The target is the tRNA threonylcarbamoyladenosine biosynthesis protein TsaE from Aureispira, or possibly one domain of it.

Target sequence: MRQQFLVATIDDLTPVVTTLLPTLKERKKVAFLGEIGAGKTTFIKLLCQALGVQDVTSSPTFSIINQYQSQTELVHHIDLYRLKSEEEAFSIGLMELLEDESYCFIEWPNIIESYFPEKAVWIQITAKETGVRIFDIFFE

Starting minibinder sequence: MSEEEKKKEELKRKILKNIDRLLRKIIELLGDKGPELKEELTEAVRESRKEDAKAVFEFARALFKAMRKVKREKEEEEEEEEEQ

Structure prediction before any mutation:
């Protein structure tokens, strides 16, 4: 399955979140691709809010994994930008998170790409020179 | 011990903790099934502690794939029971 959204302003993200949320609730494991500043962290914060996370969310660039509570489910916001190897991913228990029932929203997923479950969702965010963002959504 | 060697030992230690958790998860998923497999995996985990960091990582990767296979087989079994 492939879907595409054009996002010109931050307000345009609301319908993207609303449209995707049922799929994300089913599949749970989501990888985010895009350059620095493409909007990955901003979009993930909106996804967390839509899932009912009431905590103040922050970027996990340095902590690598931030965990939040959504009613009866855990939500992990994960940023692998600073990770140097697959060995480090194993050392922090990331592989267990890919196999449990929690949400995982993962920025910079390349180093663990081969370990994602087949039902994972892949979201590519591309920033155009005009400031418009293109969201490309892929899942099987 | 050099800084590089110190980092490798710390990494190995953390991966060994992950291996321990993976073993426990596999044992849980198997339930009453496969007591011989459980014993073999337990021995393999014990032996992995003697290996260098690279070998420990390769074992962790293999163990993760095994856990994923066991989990998939259990989920398929449960789906069949629910359809009845």
């Amino acid at each position: 399955m492939r879907q595409q959204f054009l996002v010109a302003t931050i307000d345009d993200l609301t319908p993207v979140v609303t449209t995707l949320l049922p799929t994300l609730k089913e599949r749970k494991k989501v990888a985010f691709l895009g350059e620095i500043g493409a909007g990955k962290t901003t979009f993930i914060k909106l996804l967390c809010q839509a899932l009912g996370v009431q905590d103040v969310t922050s970027s996990p660039t340095f902590s690598i994994i931030n965990q939040y509570q959504s009613q009866t489910e855990l939500v992990h916001h994960i940023d692998l930008y600073r990770l140097k190897s697959e060995e480090e991913a194993f050392s922090i228990g990331l592989m267990e998170l890919l196999e449990d029932e929690s949400y995982c929203f993962i920025e910079w997923p390349n180093i663990i790409e081969s370990y994602f479950p087949e039902k994972a969702v892949w979201i590519q965010i591309t920033a155009k020179e005009t400031g418009v963002r293109i969201f490309d959504i892929f899942f099987e | 011990m050099s800084e590089e060697e110190k980092k490798k030992e710390e990494l190995k230690r953390k991966i060994l903790k992950n291996i321990d958790r993976l073993l426990r998860k596999i044992i849980e998923l198997l339930g009453d099934k496969g007591p011989e497999l459980k014993e073999e995996l337990t021995e393999a985990v014990r032996e992995s502690r003697k290996e260098d960091a690279k070998a420990v990582f390769e074992f962790a990767r293999a163990l993760f794939k095994a856990m994923r296979k066991v989990k998939r087989e259990k989920e398929e079994e449960e789906e069949e029971e629910e359809e009845q």

All structures and binding outcomes here are computed predictions, with no measured affinities behind them.

## Mutant 1: F57Y

F57Y, in helix 3 of the binder, is predicted to destabilize the complex relative to the starting design, the initial baseline. The phenylalanine lies against target E86, E87 and F90. Tyrosine keeps these contacts and hydrogen-bonds to E86, but binder R61 loses its salt bridge to that glutamate. The new bond may not repay the loss.

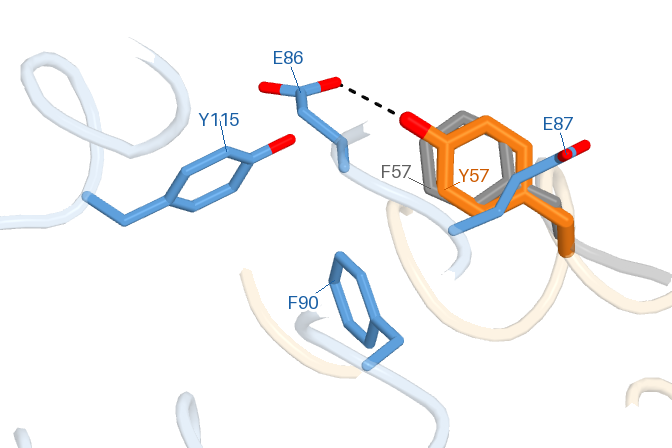
F57Y near target E86, E87, F90 and Y115, with the old side chain gray, the new one orange and target residues blue. Each close-up shows one of several predicted models, with close polar atoms joined by dashes; some don't hold up in repeat predictions, and the text doesn't count them.

## Mutant 2: F57K

With F57K at the same binder position, the modelled interaction gets much weaker. No reliable bound arrangement emerges. Although lysine might seem suited to target E86 and E87, the result suggests that nonpolar contact with this patch, which includes F90, matters more than complementary charge.

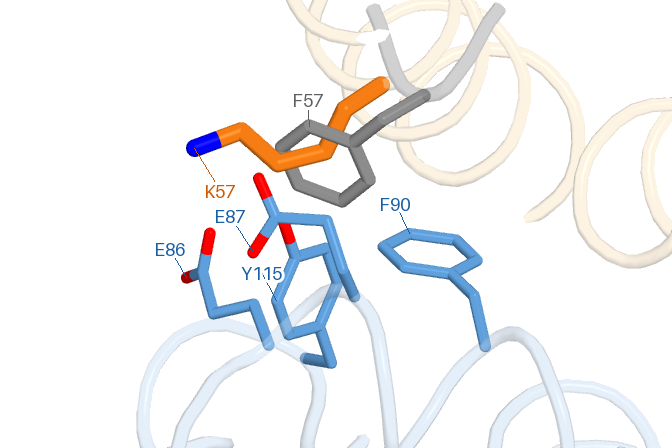
F57K beside target E86, E87, F90 and Y115.

## Mutant 3: R61N

Replacing R61 with asparagine in binder helix 3 weakens the modelled interaction. Arginine forms a salt bridge with target E86, rests against F90 and Y115, and hydrogen-bonds to Y115. The shorter, neutral asparagine retains only the Y115 contacts, so the lost reach and charge are the likely cost.

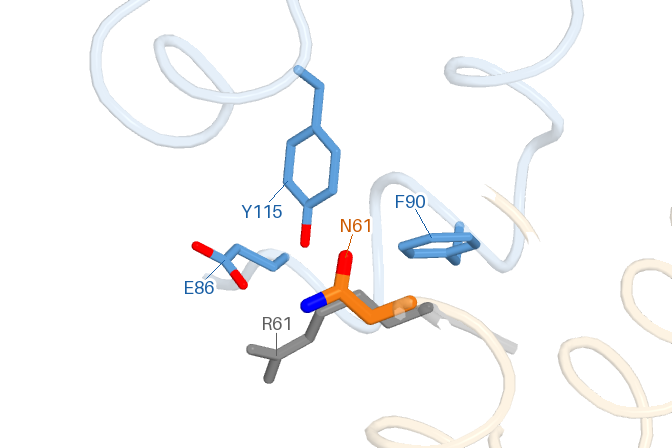
R61N with target E86, F90 and Y115.

## Mutant 4: N18H

N18H, in binder helix 1, is predicted to stabilize the complex. Asparagine only grazes target F90, G93 and E96. Histidine fits against S91, G93 and E96, hydrogen-bonding to E96 and to the backbone of S91 and G93. Its larger polar ring appears to suit the backbone left accessible around the loop glycine. This mutant becomes the baseline.

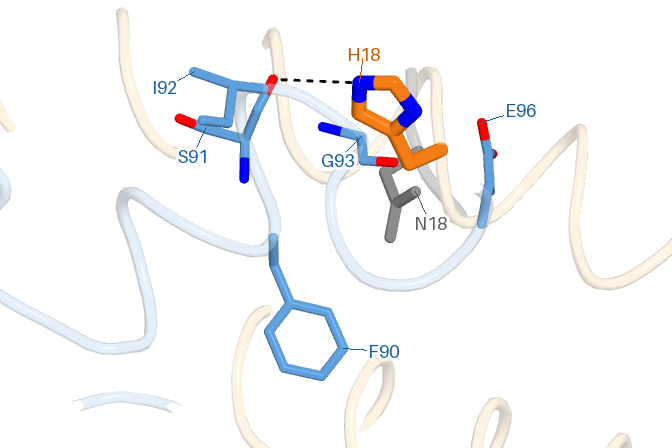
N18H alongside target F90, S91, I92, G93 and E96.

## Mutant 5: D20V

The binder helix 1 replacement D20V leaves the modelled interaction essentially unchanged. Neither aspartate nor valine makes lasting contact with the target, which probably explains why removing the charge matters so little. The baseline keeps D20.

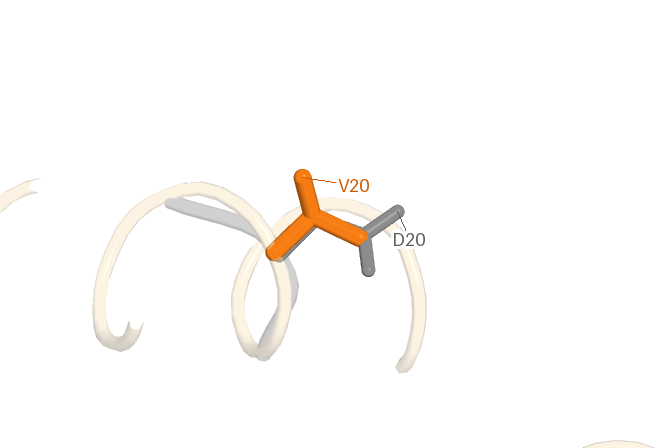
D20V, with no target residue close enough to be drawn.

## Mutant 6: F57K

Repeated on the baseline carrying H18, F57K is again predicted to destabilize the complex severely. The binder cannot be placed with confidence once the ring lying against target E86, E87 and F90 is gone. The added helix 1 contacts apparently cannot compensate.

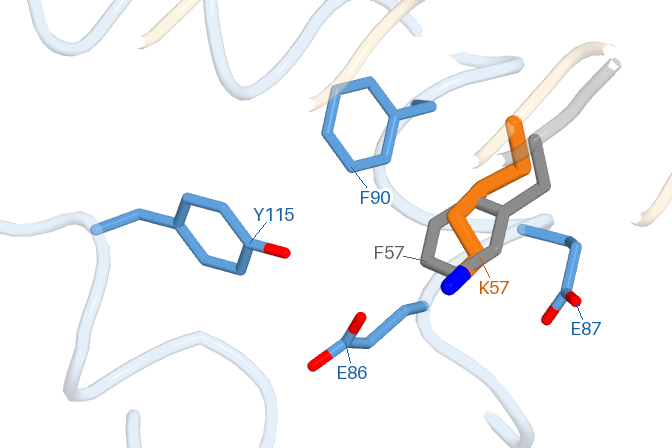
F57K in the H18 background, near target E86, E87, F90 and Y115.

## Mutant 7: F57A

The modelled interaction also gets far weaker with binder replacement F57A. Its binding geometry is uncertain. Alanine removes the ring that met target E86, E87 and F90 without introducing a charge, suggesting that loss of nonpolar bulk is enough to undermine this site.

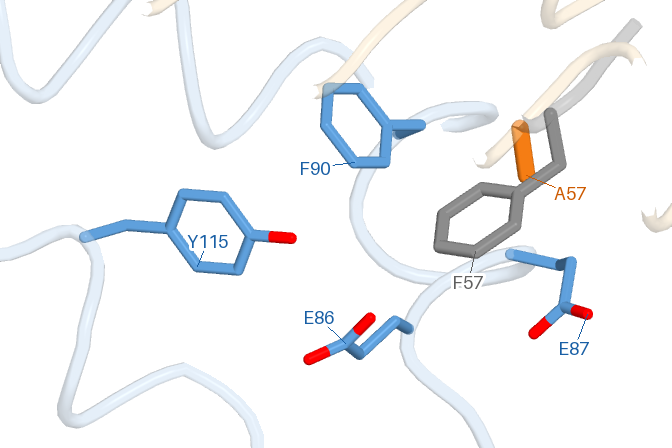
F57A next to target E86, E87, F90 and Y115.

## Mutant 8: R21Q

R21Q, in binder helix 1, has little effect on the predicted stability of the complex. Glutamine still leans on target E96 but cannot form arginine's salt bridge with it. That charge pair therefore seems dispensable, perhaps because binder H18 also engages E96. The baseline retains R21.

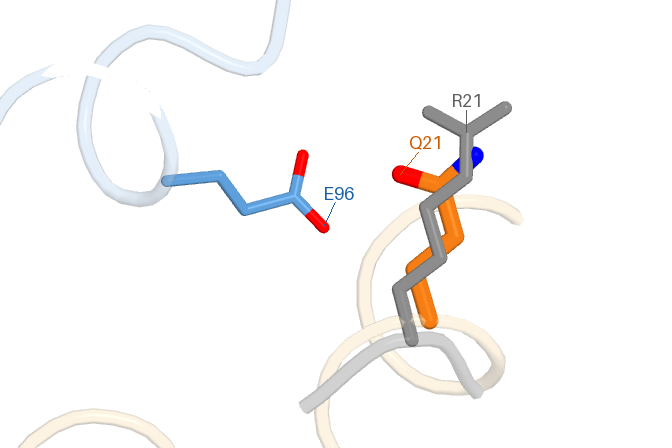
R21Q and target E96.

## Mutant 9: R61W

Tryptophan at binder position 61, R61W, is predicted to destabilize the complex greatly. In the current baseline, arginine lies along target F90 and Y115 without a steady salt bridge to E86. The mutant yields no trustworthy docked structure. A broad, rigid indole may not fit where a slender, flexible chain does, even among aromatic neighbours.

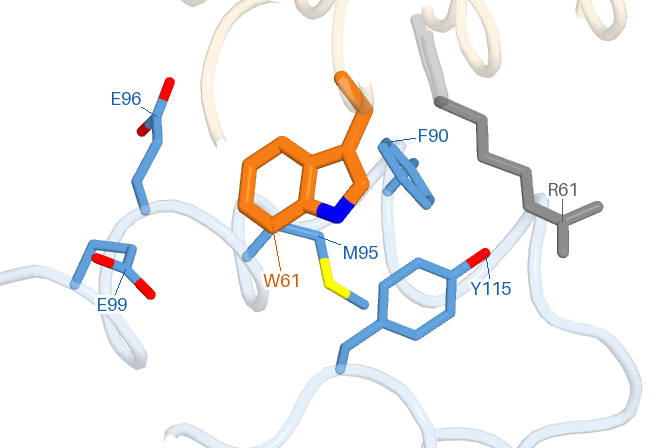
R61W overlaid on the baseline pose, with target F90, M95, E96, E99 and Y115.

## Mutant 10: A60D

A60D, in binder helix 3, makes the modelled interaction much weaker. Alanine's methyl group sits against target F90, whereas the aspartate mutant has no well-defined position on the target. Burying a carboxylate against a phenyl ring is probably costly, and the surrounding target surface is already acidic.

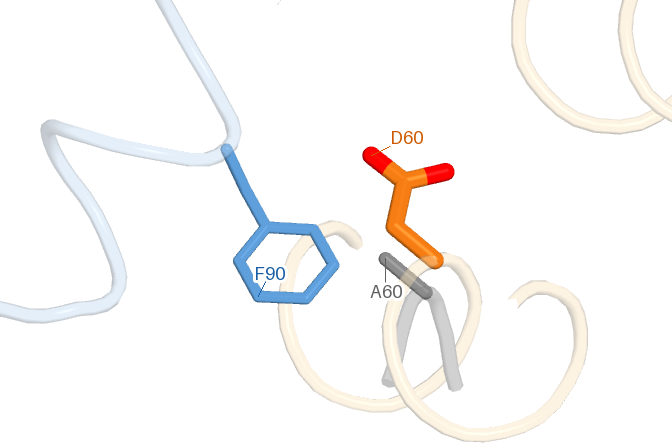
A60D facing target F90.

## Mutant 11: R61D

A large destabilization is predicted for binder replacement R61D. The model no longer settles on a dependable complex. Like asparagine, aspartate is much shorter than the arginine that spans target F90 and Y115. It also brings negative charge toward E86, which may explain why it fares worse than the neutral amide did.

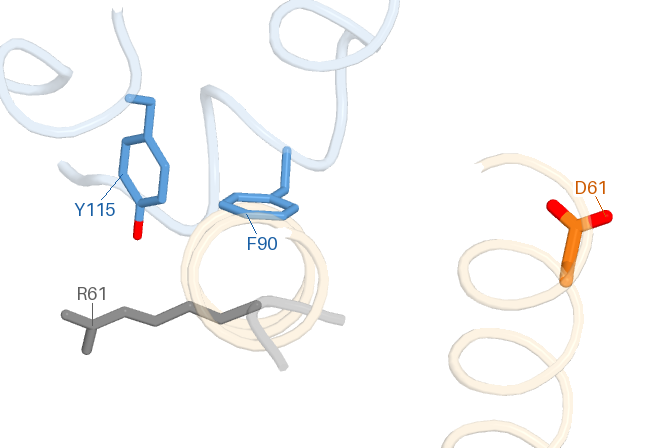
R61D superimposed on the baseline pose, beside target F90 and Y115.

## Mutant 12: I15K

With I15K in binder helix 1, the modelled interaction weakens sharply. Isoleucine nestles against target E87, F90 and S91, while the lysine mutant cannot be docked convincingly. As at binder position 57, a nearby glutamate does not seem to justify putting a charge in place of a hydrophobic contact with F90.

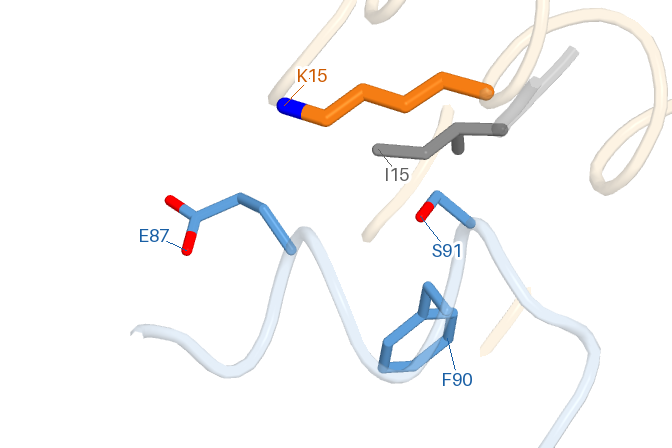
I15K laid onto the baseline pose, with target E87, F90 and S91.

## Mutant 13: F64L

F64L, in binder helix 3, is predicted to destabilize the complex substantially. Phenylalanine contacts target F90, M95, E99 and Y115, a largely nonpolar cluster. With leucine, the bound orientation is unresolved. Hydrophobicity alone appears insufficient here, and the size or flatness of the ring probably matters.

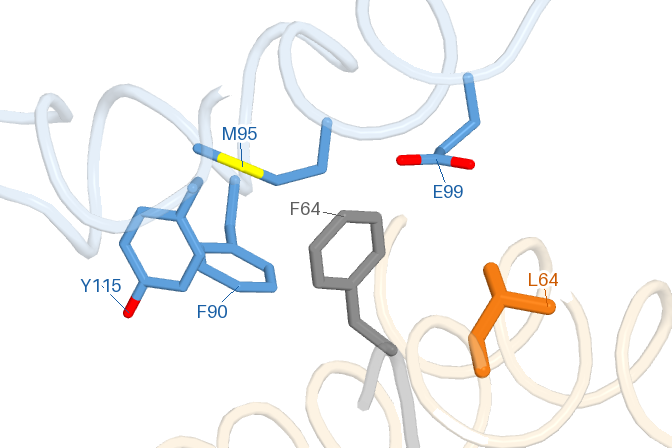
F64L placed on the baseline pose, among target F90, M95, E99 and Y115.

## Mutant 14: F64M

Methionine at the same binder position, F64M, also gives a far weaker modelled interaction. It still reaches target M95 and E99 but loses F90 and Y115, the aromatic partners of phenylalanine. Together with the leucine result, this points to a preference for an aromatic ring.

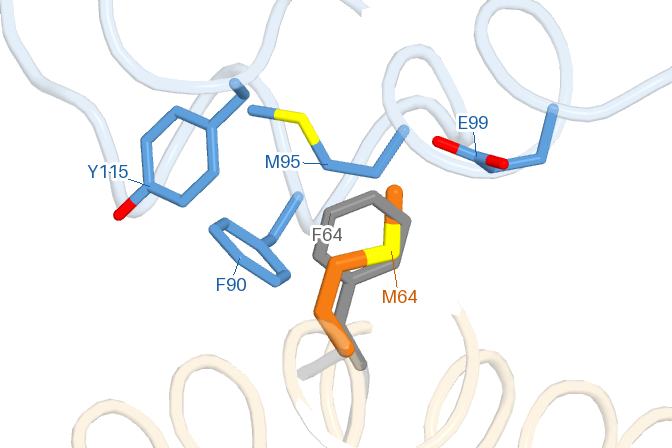
F64M among target F90, M95, E99 and Y115.

## Mutant 15: K71Y

The complex is predicted to be much less stable with K71Y, further along binder helix 3. Lysine forms a salt bridge with target E99 and a hydrogen bond to its backbone, whereas tyrosine finds no persistent partner. Binder H18 also stops resting against target E96, and binder R61 against F90. The lysine may thus help seat the whole interface.

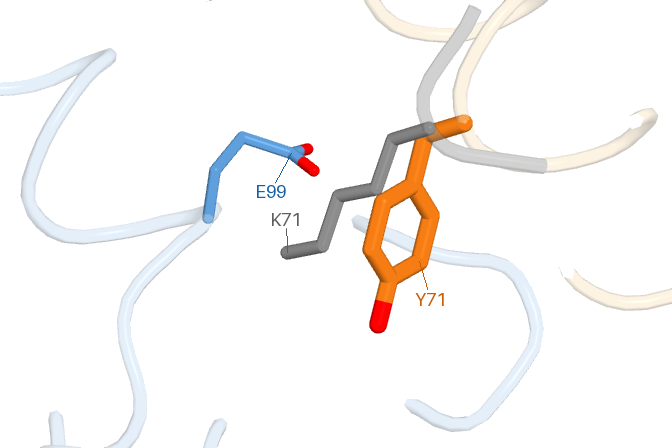
K71Y near target E99.

## Mutant 16: L22M

The modelled interaction gets stronger with L22M in binder helix 1. Leucine has no regular contact with the target, and methionine merely brushes E96, so direct contact does not explain the gain. Elsewhere, binder H18 gains contact with target I92, binder R68 settles against E99, and binder K71 forms a salt bridge with E101, while binder R21 loses its bridge to E96. A subtle repositioning of the helices is one possible cause. The baseline now carries H18 and M22.

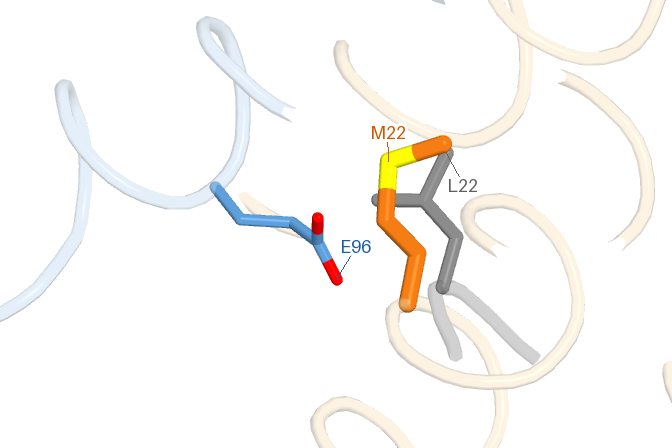
L22M beside target E96.

## Mutant 17: F57V

Binder replacement F57V is predicted to destabilize the complex. Valine stays against target E87 but no longer reaches E86 or F90. The penalty is smaller than with alanine or lysine, consistent with partial retention of nonpolar contact, although those mutants were made on earlier baselines.

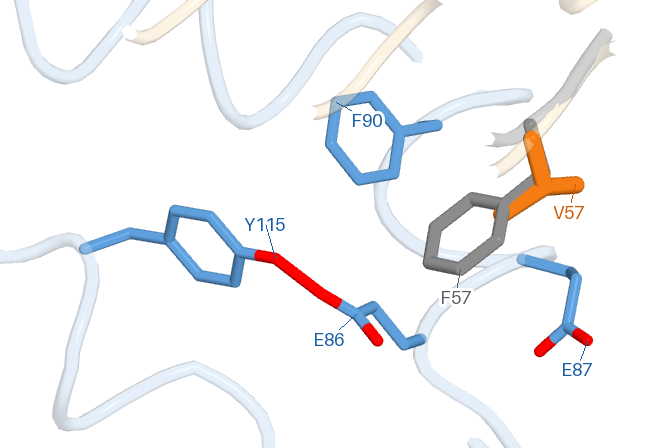
F57V with target E86, E87, F90 and Y115.

## Mutant 18: H18N

Restoring the binder's original asparagine, H18N, makes the modelled interaction far weaker. Asparagine hydrogen-bonds to the backbone of target F90 and S91, but lacks histidine's bonds to G93 and E96 and its close fit against S91, I92, G93 and E96. Binder R21 regains its salt bridge to E96 without making up the difference. The reversion supports a continuing role for H18 alongside M22.

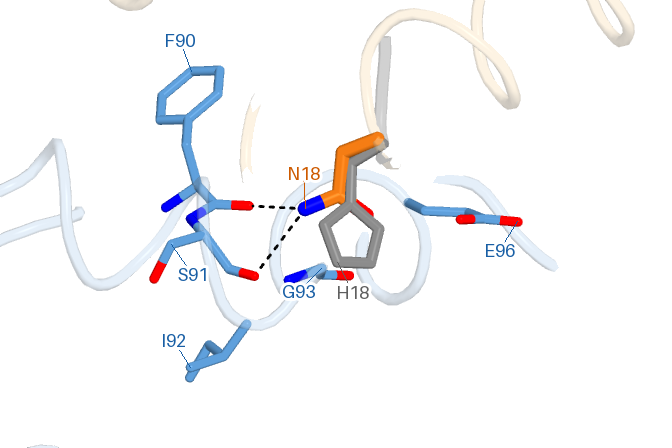
H18N near target F90, S91, I92, G93 and E96.

## Final design and target preferences

The best design is mutant 16, which carries N18H and L22M. Its modelled interaction is far stronger than that of the starting design, and its interface is predicted with confidence.

Final sequence: MSEEEKKKEELKRKILKHIDRMLRKIIELLGDKGPELKEELTEAVRESRKEDAKAVFEFARALFKAMRKVKREKEEEEEEEEEQ

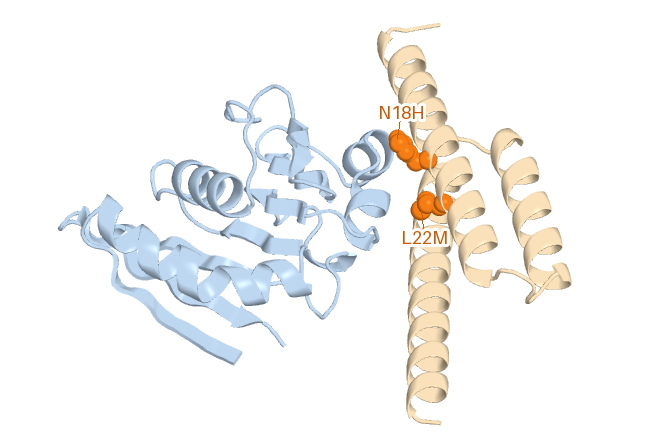
The final complex, with the target pale blue, the binder pale orange and the side chains changed by N18H and L22M as orange spheres.

The predictions favor a nonpolar centre around target F90, supplied by binder I15, F57 and a small A60. Phenylalanine outperforms every alternative tried at binder position 57. It is also preferred at 64, where it lies against target M95, E99 and Y115 in the final model. Binder position 61 favors arginine, whose long, flexible chain runs along target F90 and Y115 and hydrogen-bonds to the tyrosine.

Around this centre, the predictions favor histidine at binder position 18, bonding to the target's S91 and G93 backbone and to E96, and lysine at 71, engaging E99 and E101. Methionine is preferred to leucine at 22, probably for indirect reasons. Binder L11, K14, M67 and R68 also contact the target but are untested, while positions 20 and 21 tolerate the replacements tried.

The changes to avoid, by these predictions, are charged residues at binder positions 15, 57 and 60, smaller aliphatic side chains at 57 and 64, short or bulky aromatic ones at 61, and loss of H18 or K71. Although this target surface is rich in glutamate, positive charge appears useful only where it leaves the nonpolar contacts intact.